Researcher: The target is a four helix bundle protein from Sphingobacteriaceae.

Target sequence: MSRLKADENPIVLKTFSFAVNAAKYCQVLQKSKDFPLANQLFKSSTSIGANVREAQNAESKADFIHKFKIAIKEVDETEYWLALCKELHNHSELPALNEQLIEIQKIINKIISTSKKA

Starting nanobody sequence: EVQLQASGGGFVQPGGSLRLSCAASGATSGIKMLGWFRQAPGKEREFVSAINRRDSSRHYYADSVKGRFTISRDNSKNTVYLQMNSLRAEDTATYYCAWHKGGASGSGKIYWGQGTQVTVSS

Here is the predicted structure of the unmutated complex.
């Protein structure tokens, strides 16, 4: 059975790192008693990496692109929840999370663009 | 650059209904999410509801309002609505609309309206 090379794929690693850091920040939100934002941020931030990992098992180029398009929608949603966290809490963790998300957004957009041209 | 005007607040008895509106003017390209927040005296501003501008099936509610409030929008009028049913005293607050413009650096920007007062009392 062939192994996926996802363990060395930069986008797989970066989205996993983001999910861990976002989940840790969700605990900060819970301590601030903002359970609505914590719940929404947790779901959207972890869904990015889940869809990226599903793309590694894609059955076709079209399926691969589709999974990454789902991931980019979760990036857009996560951007919203982080913007709210900044407005309502302005926690010190937020700049680093935003920087990670911006990098992920750029990589996913490039993957989609490159895959369409190939 | 984006200016938001919220309206529709008022005084209502418990169990009553109100419909809030928030219209945007200015450069609305790049706006991704439309939302409602509220702030009662002495409390922090809290999330109430949001809806995706381009996909109305992506909508969100705080647990405290789920089942009683319905968010909707009319993109042709650059307007978001909040239908508030079965109002309770604890819904008394200033309600603010907030529109999110995605950003090139960071998480983007939230534009806030002036707010409209909702008072639920017998």
């Amino acid at each position: 059975m062939s192994r996926l090379k996802a363990d060395e794929n930069p986008i797989v690693l970066k989205t996993f790192s983001f999910a861990v850091n976002a989940a840790k920040y969700c605990q900060v939100l819970q301590k601030s008693k903002d359970f609505p934002l914590a719940n929404q941020l947790f779901k959207s931030s972890t869904s990015i990496g889940a869809n990226v990992r599903e793309a590694q098992n894609a059955e076709s180029k079209a399926d691969f692109i589709h999974k990454f398009k789902i991931a980019i929608k979760e990036v857009d949603e996560t951007e919203y929840w982080l913007a709210l966290c900044k407005e309502l809490h302005n926690h010190s963790e937020l700049p680093a999370l935003n920087e990670q998300l911006i990098e992920i957004q750029k990589i996913i957009n490039k993957i989609i663009s490159t895959s369409k041209k190939a | 650059e984006v200016q938001l005007q919220a309206s529709g607040g008022g005084f209502v008895q418990p169990g009553g209904s109100l419909r809030l509106s928030c219209a945007a003017s200015g450069a609305t390209s790049g706006i991704k999410m439309l939302g409602w927040f509220r702030q009662a005296p002495g409390k922090e501003r809290e999330f109430v509801s949001a809806i995706n501008r381009r996909d109305s099936s992506r909508h969100y509610y705080a647990d405290s309002v789920k089942g009683r409030f319905t968010i909707s929008r009319d993109n042709s009028k650059n307007t978001v609505y909040l239908q508030m049913n079965s109002l309770r005293a604890e819904d008394t607050a200033t309600y603010y609309c907030a529109w999110h413009k995605g950003g090139a650096s960071g998480s983007g920007k939230i534009y806030w309206g002036q707010g409209t007062q909702v008072t639920v009392s017998s």

Modeller: All structures and outcomes here come from computational prediction, with nothing measured in a lab.

Researcher: The first round is G103S in the binder's CDR3, numbering sequentially along each chain. What happens?

Modeller: The change is computed to be favorable and gives us the current lead. Serine keeps the backbone hydrogen bond that glycine makes to target Glu79, while binder Ser107 loses contact with target Leu82. The contacts don't explain the gain, though serine may make the loop less flexible.

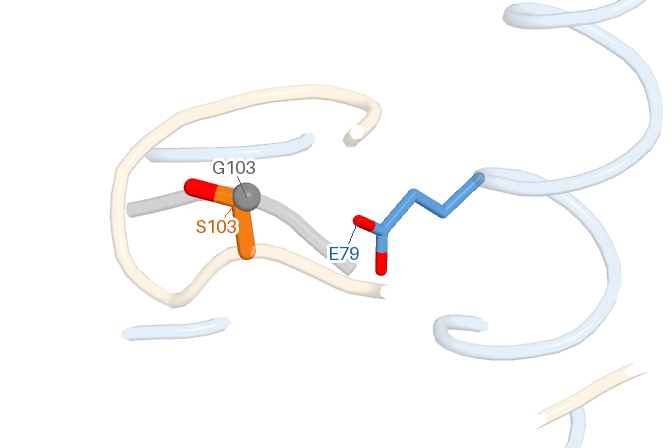
G103S beside target Glu79, with the old side chain in gray, the new one in orange and target residues in blue. Throughout, dashed lines are the polar contacts of just the one model drawn; the description keeps to bonds found in a majority of the models.

Researcher: What about adding M33Y/G108K, in CDR1 and CDR3?

Modeller: That design is predicted to bind more tightly, so both changes carry forward. Binder Met33 rests against target Tyr80. Tyrosine keeps that contact, reaches target Glu77 and hydrogen bonds to Asp76. Binder Lys108 has no stable partner, whereas the glycine's backbone bonds to target Glu79. Binder Lys32 also loses its salt bridge to Glu79 and settles against Asp76. Tyrosine looks the likelier contributor, but this round can't separate the two.

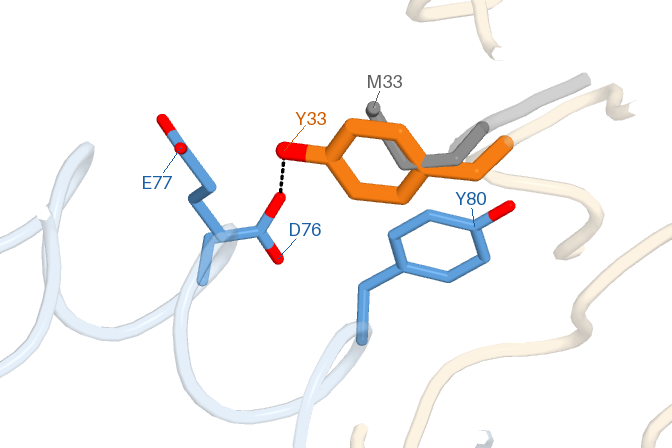
M33Y with target Asp76, Glu77 and Tyr80.

Researcher: How does Y33A fare?

Modeller: It is strongly disfavored by the calculation, and no reliable bound arrangement emerges. Alanine has neither a ring to lie against target Glu77 and Tyr80 nor a hydroxyl to offer Asp76, which suggests that those interactions help anchor the binder.

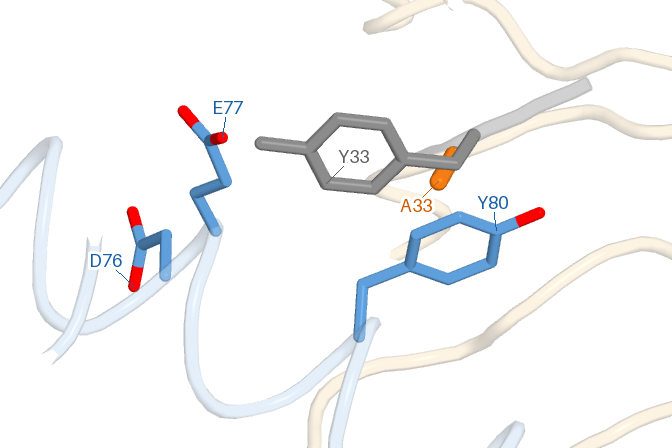
Y33A with target Asp76, Glu77 and Tyr80.

Researcher: And A50S/R58I, both in CDR2?

Modeller: This variant is predicted to bind much more weakly than the current lead. Serine touches target Tyr80 just as alanine does. Binder Arg58, however, lies against target Lys73 and forms salt bridges with Glu74 and Glu77, and isoleucine keeps none of this. Binder Tyr33 also loses Glu77, and a hydrogen bond to target Glu79 disappears at binder Ser103 while one appears at His100. Removing a positive charge from an acidic patch is a plausible cause, although neither change is tested alone.

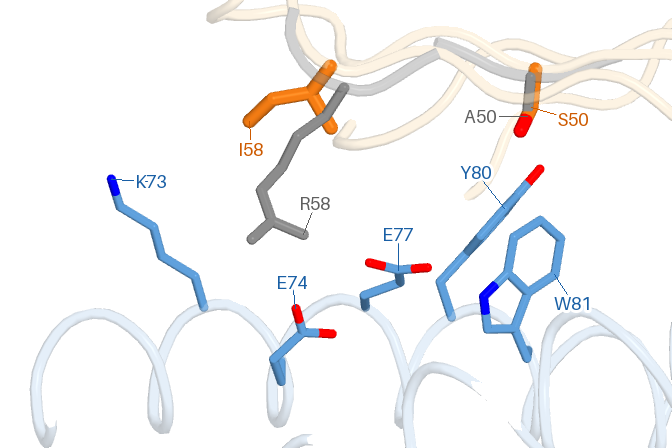
A50S/R58I with target Lys73, Glu74, Glu77, Tyr80 and Trp81.

Researcher: What does I110L do in CDR3?

Modeller: It is computed to be unfavorable. Isoleucine sits against target Ala83, Leu84 and Glu87, and leucine misses Ala83. Farther off, binder Tyr33 loses its hydrogen bond to target Asp76, and binder Ala62 leaves target Pro36. The two side chains are the same size, so the position of the branch probably affects how the binder seats.

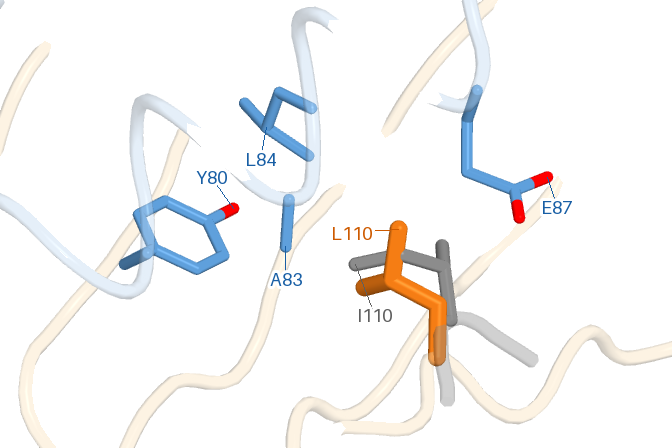
I110L with target Tyr80, Ala83, Leu84 and Glu87.

Researcher: What is the result for Y33E in CDR1?

Modeller: Predicted binding is far weaker. Glutamate still meets target Tyr80, but gives up tyrosine's contacts with Asp76 and Glu77, whose negative charges likely repel it. Binder Arg58 switches its salt bridges from target Glu74 and Glu77 to Asp76, and binder Tyr60 loses target Gln40. Binder Lys32 regains target Glu79 and binder Phe47 reaches Tyr80, evidently without making up the difference.

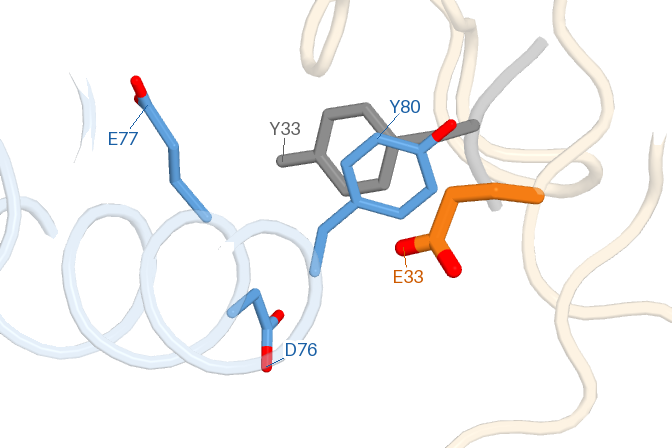
Y33E with target Asp76, Glu77 and Tyr80.

Researcher: Y33M restores the starting residue while keeping binder Lys108. How does that compare?

Modeller: The reversion is computed to be highly unfavorable. Methionine holds on to target Tyr80 but lacks the Asp76 hydrogen bond and the Glu77 contact. This isolates tyrosine's contribution in the current lead, and suggests that a flexible hydrophobic chain is a poor substitute for a flat ring with a polar tip.

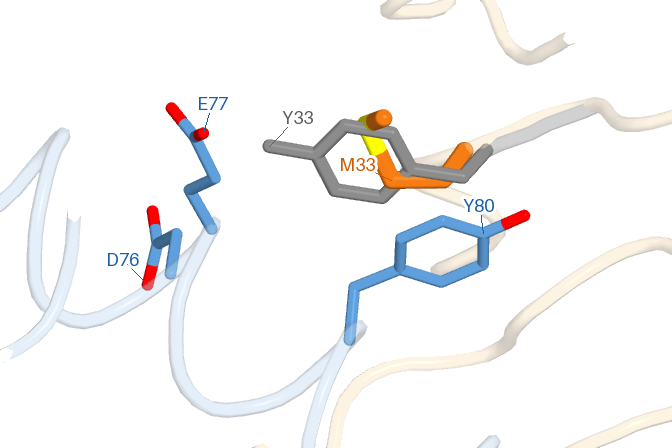
Y33M with target Asp76, Glu77 and Tyr80.

Researcher: What comes of G35R, also in CDR1?

Modeller: The calculation heavily disfavors it and can't place the binder with any certainty. Binder Gly35 only grazes target Tyr80. My inference is that there is little room at this position, so a long, charged side chain would crowd the interface.

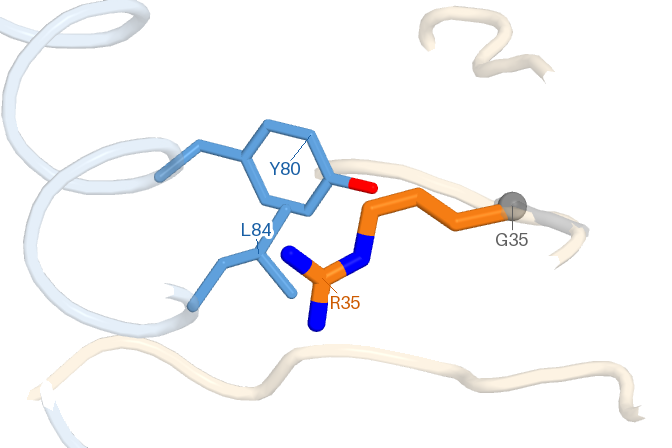
G35R laid onto the earlier design's pose, with target Tyr80 and Leu84.

Researcher: This round pairs Y33L/S103P, in CDR1 and CDR3. What is the outcome?

Modeller: The pair is predicted to bind much more weakly, with no dependable model of the complex. Leucine can't supply tyrosine's hydrogen bond to target Asp76. Proline restricts the backbone and removes its amide hydrogen, which could disrupt binder Ser103's bond to target Glu79. Either change, or both, could be responsible.

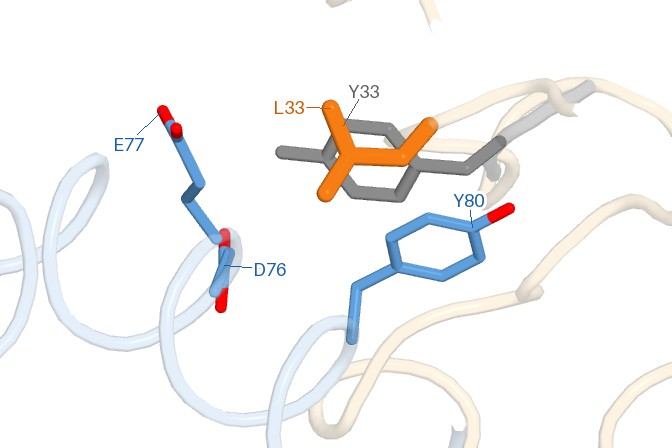
Y33L with target Asp76, Glu77 and Tyr80.

Researcher: And G35P on its own?

Modeller: It is computed to be very unfavorable, and glycine's faint contact with target Tyr80 gives way to an uncertain placement of the whole binder. Proline is uncharged, so charge alone can't account for both results here. The position may need glycine's small size or its backbone freedom.

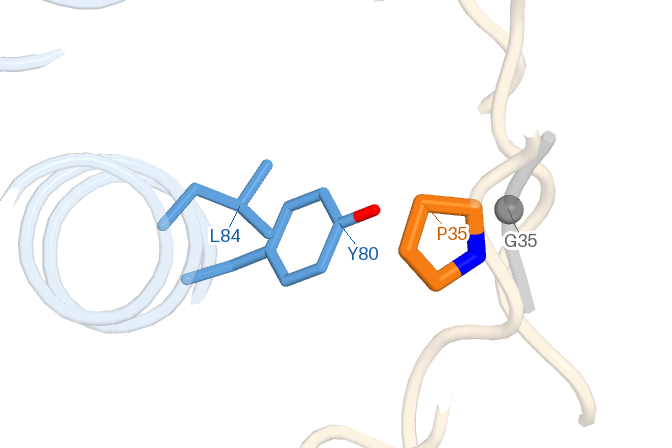
G35P superimposed on the earlier design's pose, with target Tyr80 and Leu84.

Researcher: How does CDR2 respond to A50E/R58E?

Modeller: The combination is strongly disfavored by the calculation, which finds no convincing way to dock it. One glutamate replaces the small alanine against target Tyr80. The other replaces the arginine paired with target Glu74 and Glu77. Burial of a charge and repulsion between acids are both reasonable explanations, and this round can't distinguish them.

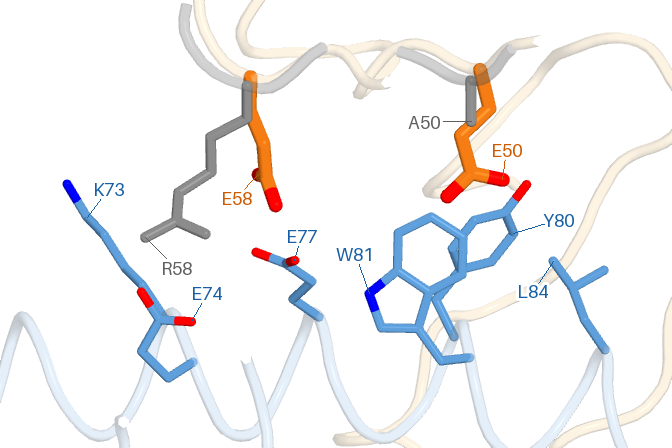
A50E/R58E laid onto the earlier design's pose, with target Lys73, Glu74, Glu77, Tyr80, Trp81 and Leu84.

Researcher: What about Y33I/G102Y, in CDR1 and CDR3?

Modeller: Much weaker binding is predicted, and the bound geometry is unresolved. Isoleucine removes the ring and hydroxyl that engage target Asp76, Glu77 and Tyr80. The new tyrosine adds bulk where binder Gly102 just brushes target Glu79. The other replacements of binder Tyr33 suggest that its loss could suffice, so the effect of G102Y remains unknown.

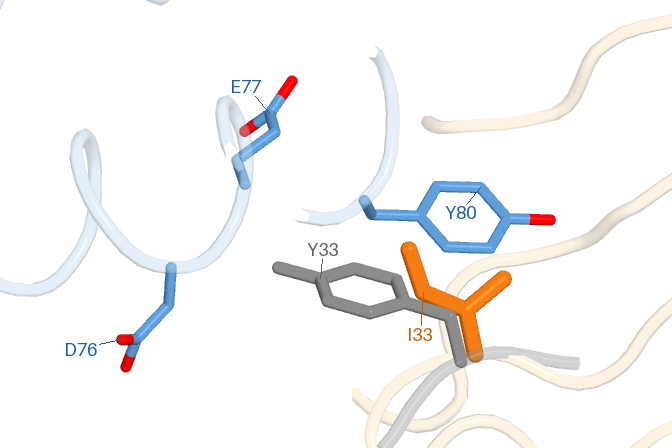
Y33I with target Asp76, Glu77 and Tyr80.

Researcher: How does I110M in CDR3 turn out?

Modeller: The calculation disfavors it. Methionine retains target Glu87 but loses isoleucine's contacts with Ala83 and Leu84. Binder His100 picks up Ala83, yet binder Tyr33 again loses its bond to target Asp76, and binder Ala62 its contact with target Pro36. Both leucine and methionine lack isoleucine's branch next to the backbone, which may be what fits this patch of helix.

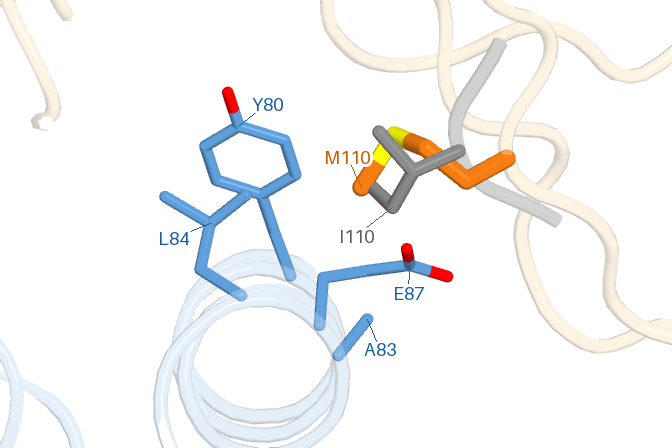
I110M with target Tyr80, Ala83, Leu84 and Glu87.

Researcher: And H100Y, in the same loop?

Modeller: This variant is predicted to bind more tightly and becomes the current lead. Histidine contacts only target Tyr80, whereas tyrosine spreads across Glu79, Tyr80 and Ala83 and hydrogen bonds to Glu79. That glutamate also recovers its salt bridge with binder Lys32 and gains contact with binder Lys108. The larger ring probably covers the helix better while offering a donor to the acid.

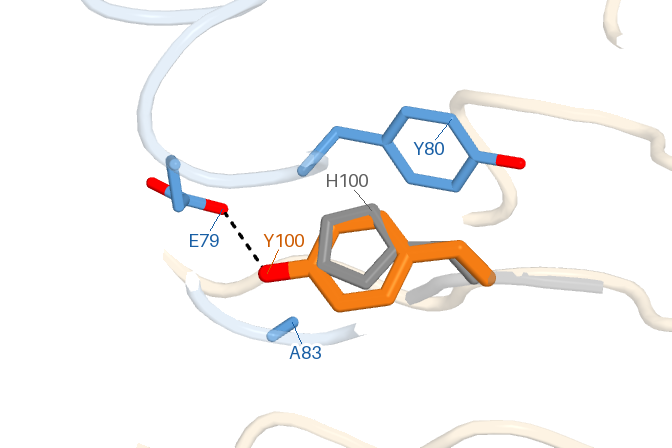
H100Y with target Glu79, Tyr80 and Ala83.

Researcher: From that design, what does A50M do in CDR2?

Modeller: It is computed to be highly unfavorable. Methionine keeps alanine's contact with target Tyr80 and adds Trp81. Binder Tyr33 also presses against target Asp76, and binder Lys108 forms a salt bridge with target Glu79. These added contacts don't explain the decline. Methionine may be too large for the space beside the target's aromatic rings.

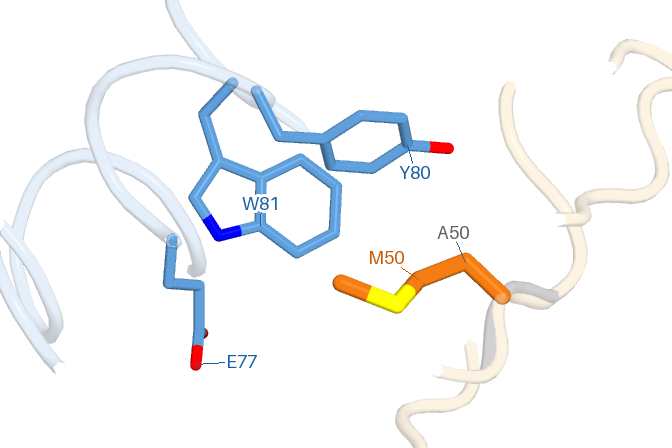
A50M with target Glu77, Tyr80 and Trp81.

Researcher: What happens with R54S, also in CDR2?

Modeller: The change is computed to be about neutral, so the current lead stays. Neither arginine nor serine makes a lasting contact with the target, which fits that result. Binder Lys32 loses its salt bridge to target Glu79 at little apparent cost.

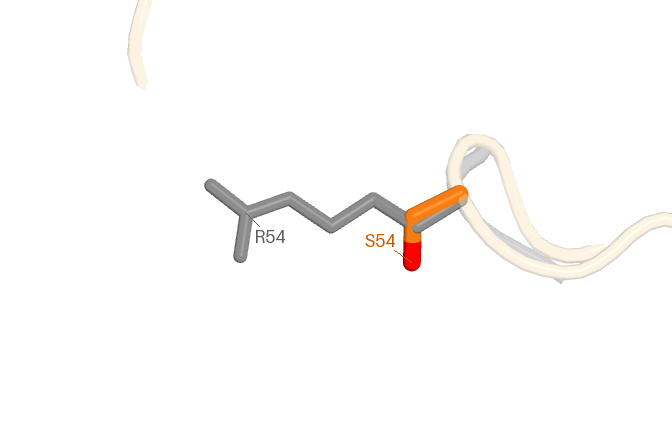
R54S, with no target residue near enough to be drawn.

Researcher: Which design is best overall?

Modeller: The one carrying M33Y/H100Y/G103S/G108K. It is predicted to bind far more tightly than the starting nanobody, and its interface is modelled with confidence.

Final sequence: EVQLQASGGGFVQPGGSLRLSCAASGATSGIKYLGWFRQAPGKEREFVSAINRRDSSRHYYADSVKGRFTISRDNSKNTVYLQMNSLRAEDTATYYCAWYKGSASGSKKIYWGQGTQVTVSS

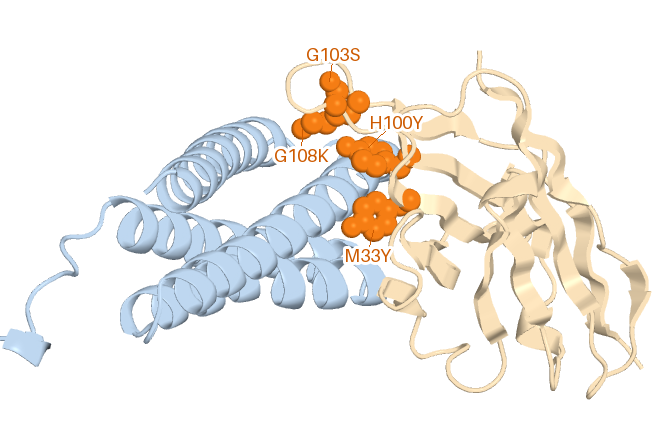
The whole final complex, with the target in pale blue, the binder in pale orange and side chains that differ from the start as orange spheres.

Researcher: So what does this target want from a binder?

Modeller: The predictions favor covering the helical surface around target Tyr80 while meeting the nearby acids with hydrogen bond donors and positive charges. Tyrosines at binder positions 33 and 100 both lie against Tyr80, and they bond to target Asp76 and Glu79 respectively. Binder Lys32 pairs with those same acids, and binder Arg58 with target Glu74 and Glu77.

Shape matters too. On the binder, the calculation prefers isoleucine at 110, glycine at 35, a small alanine at 50 and serine over glycine at 103. The framework supplies further contacts, though no round tests them: binder Phe37 meets target Leu84 and Leu88, binder Phe47 and Tyr60 meet target Trp81, and binder Trp112 hydrogen bonds to target Glu87.

The predictions argue against replacing binder Tyr33, adding bulk at 35 or 50, or swapping Ile110 for leucine or methionine. They also disfavor designs that face the target's acidic patch with glutamate or give up binder Arg58, although the evidence on that arginine comes only from paired changes.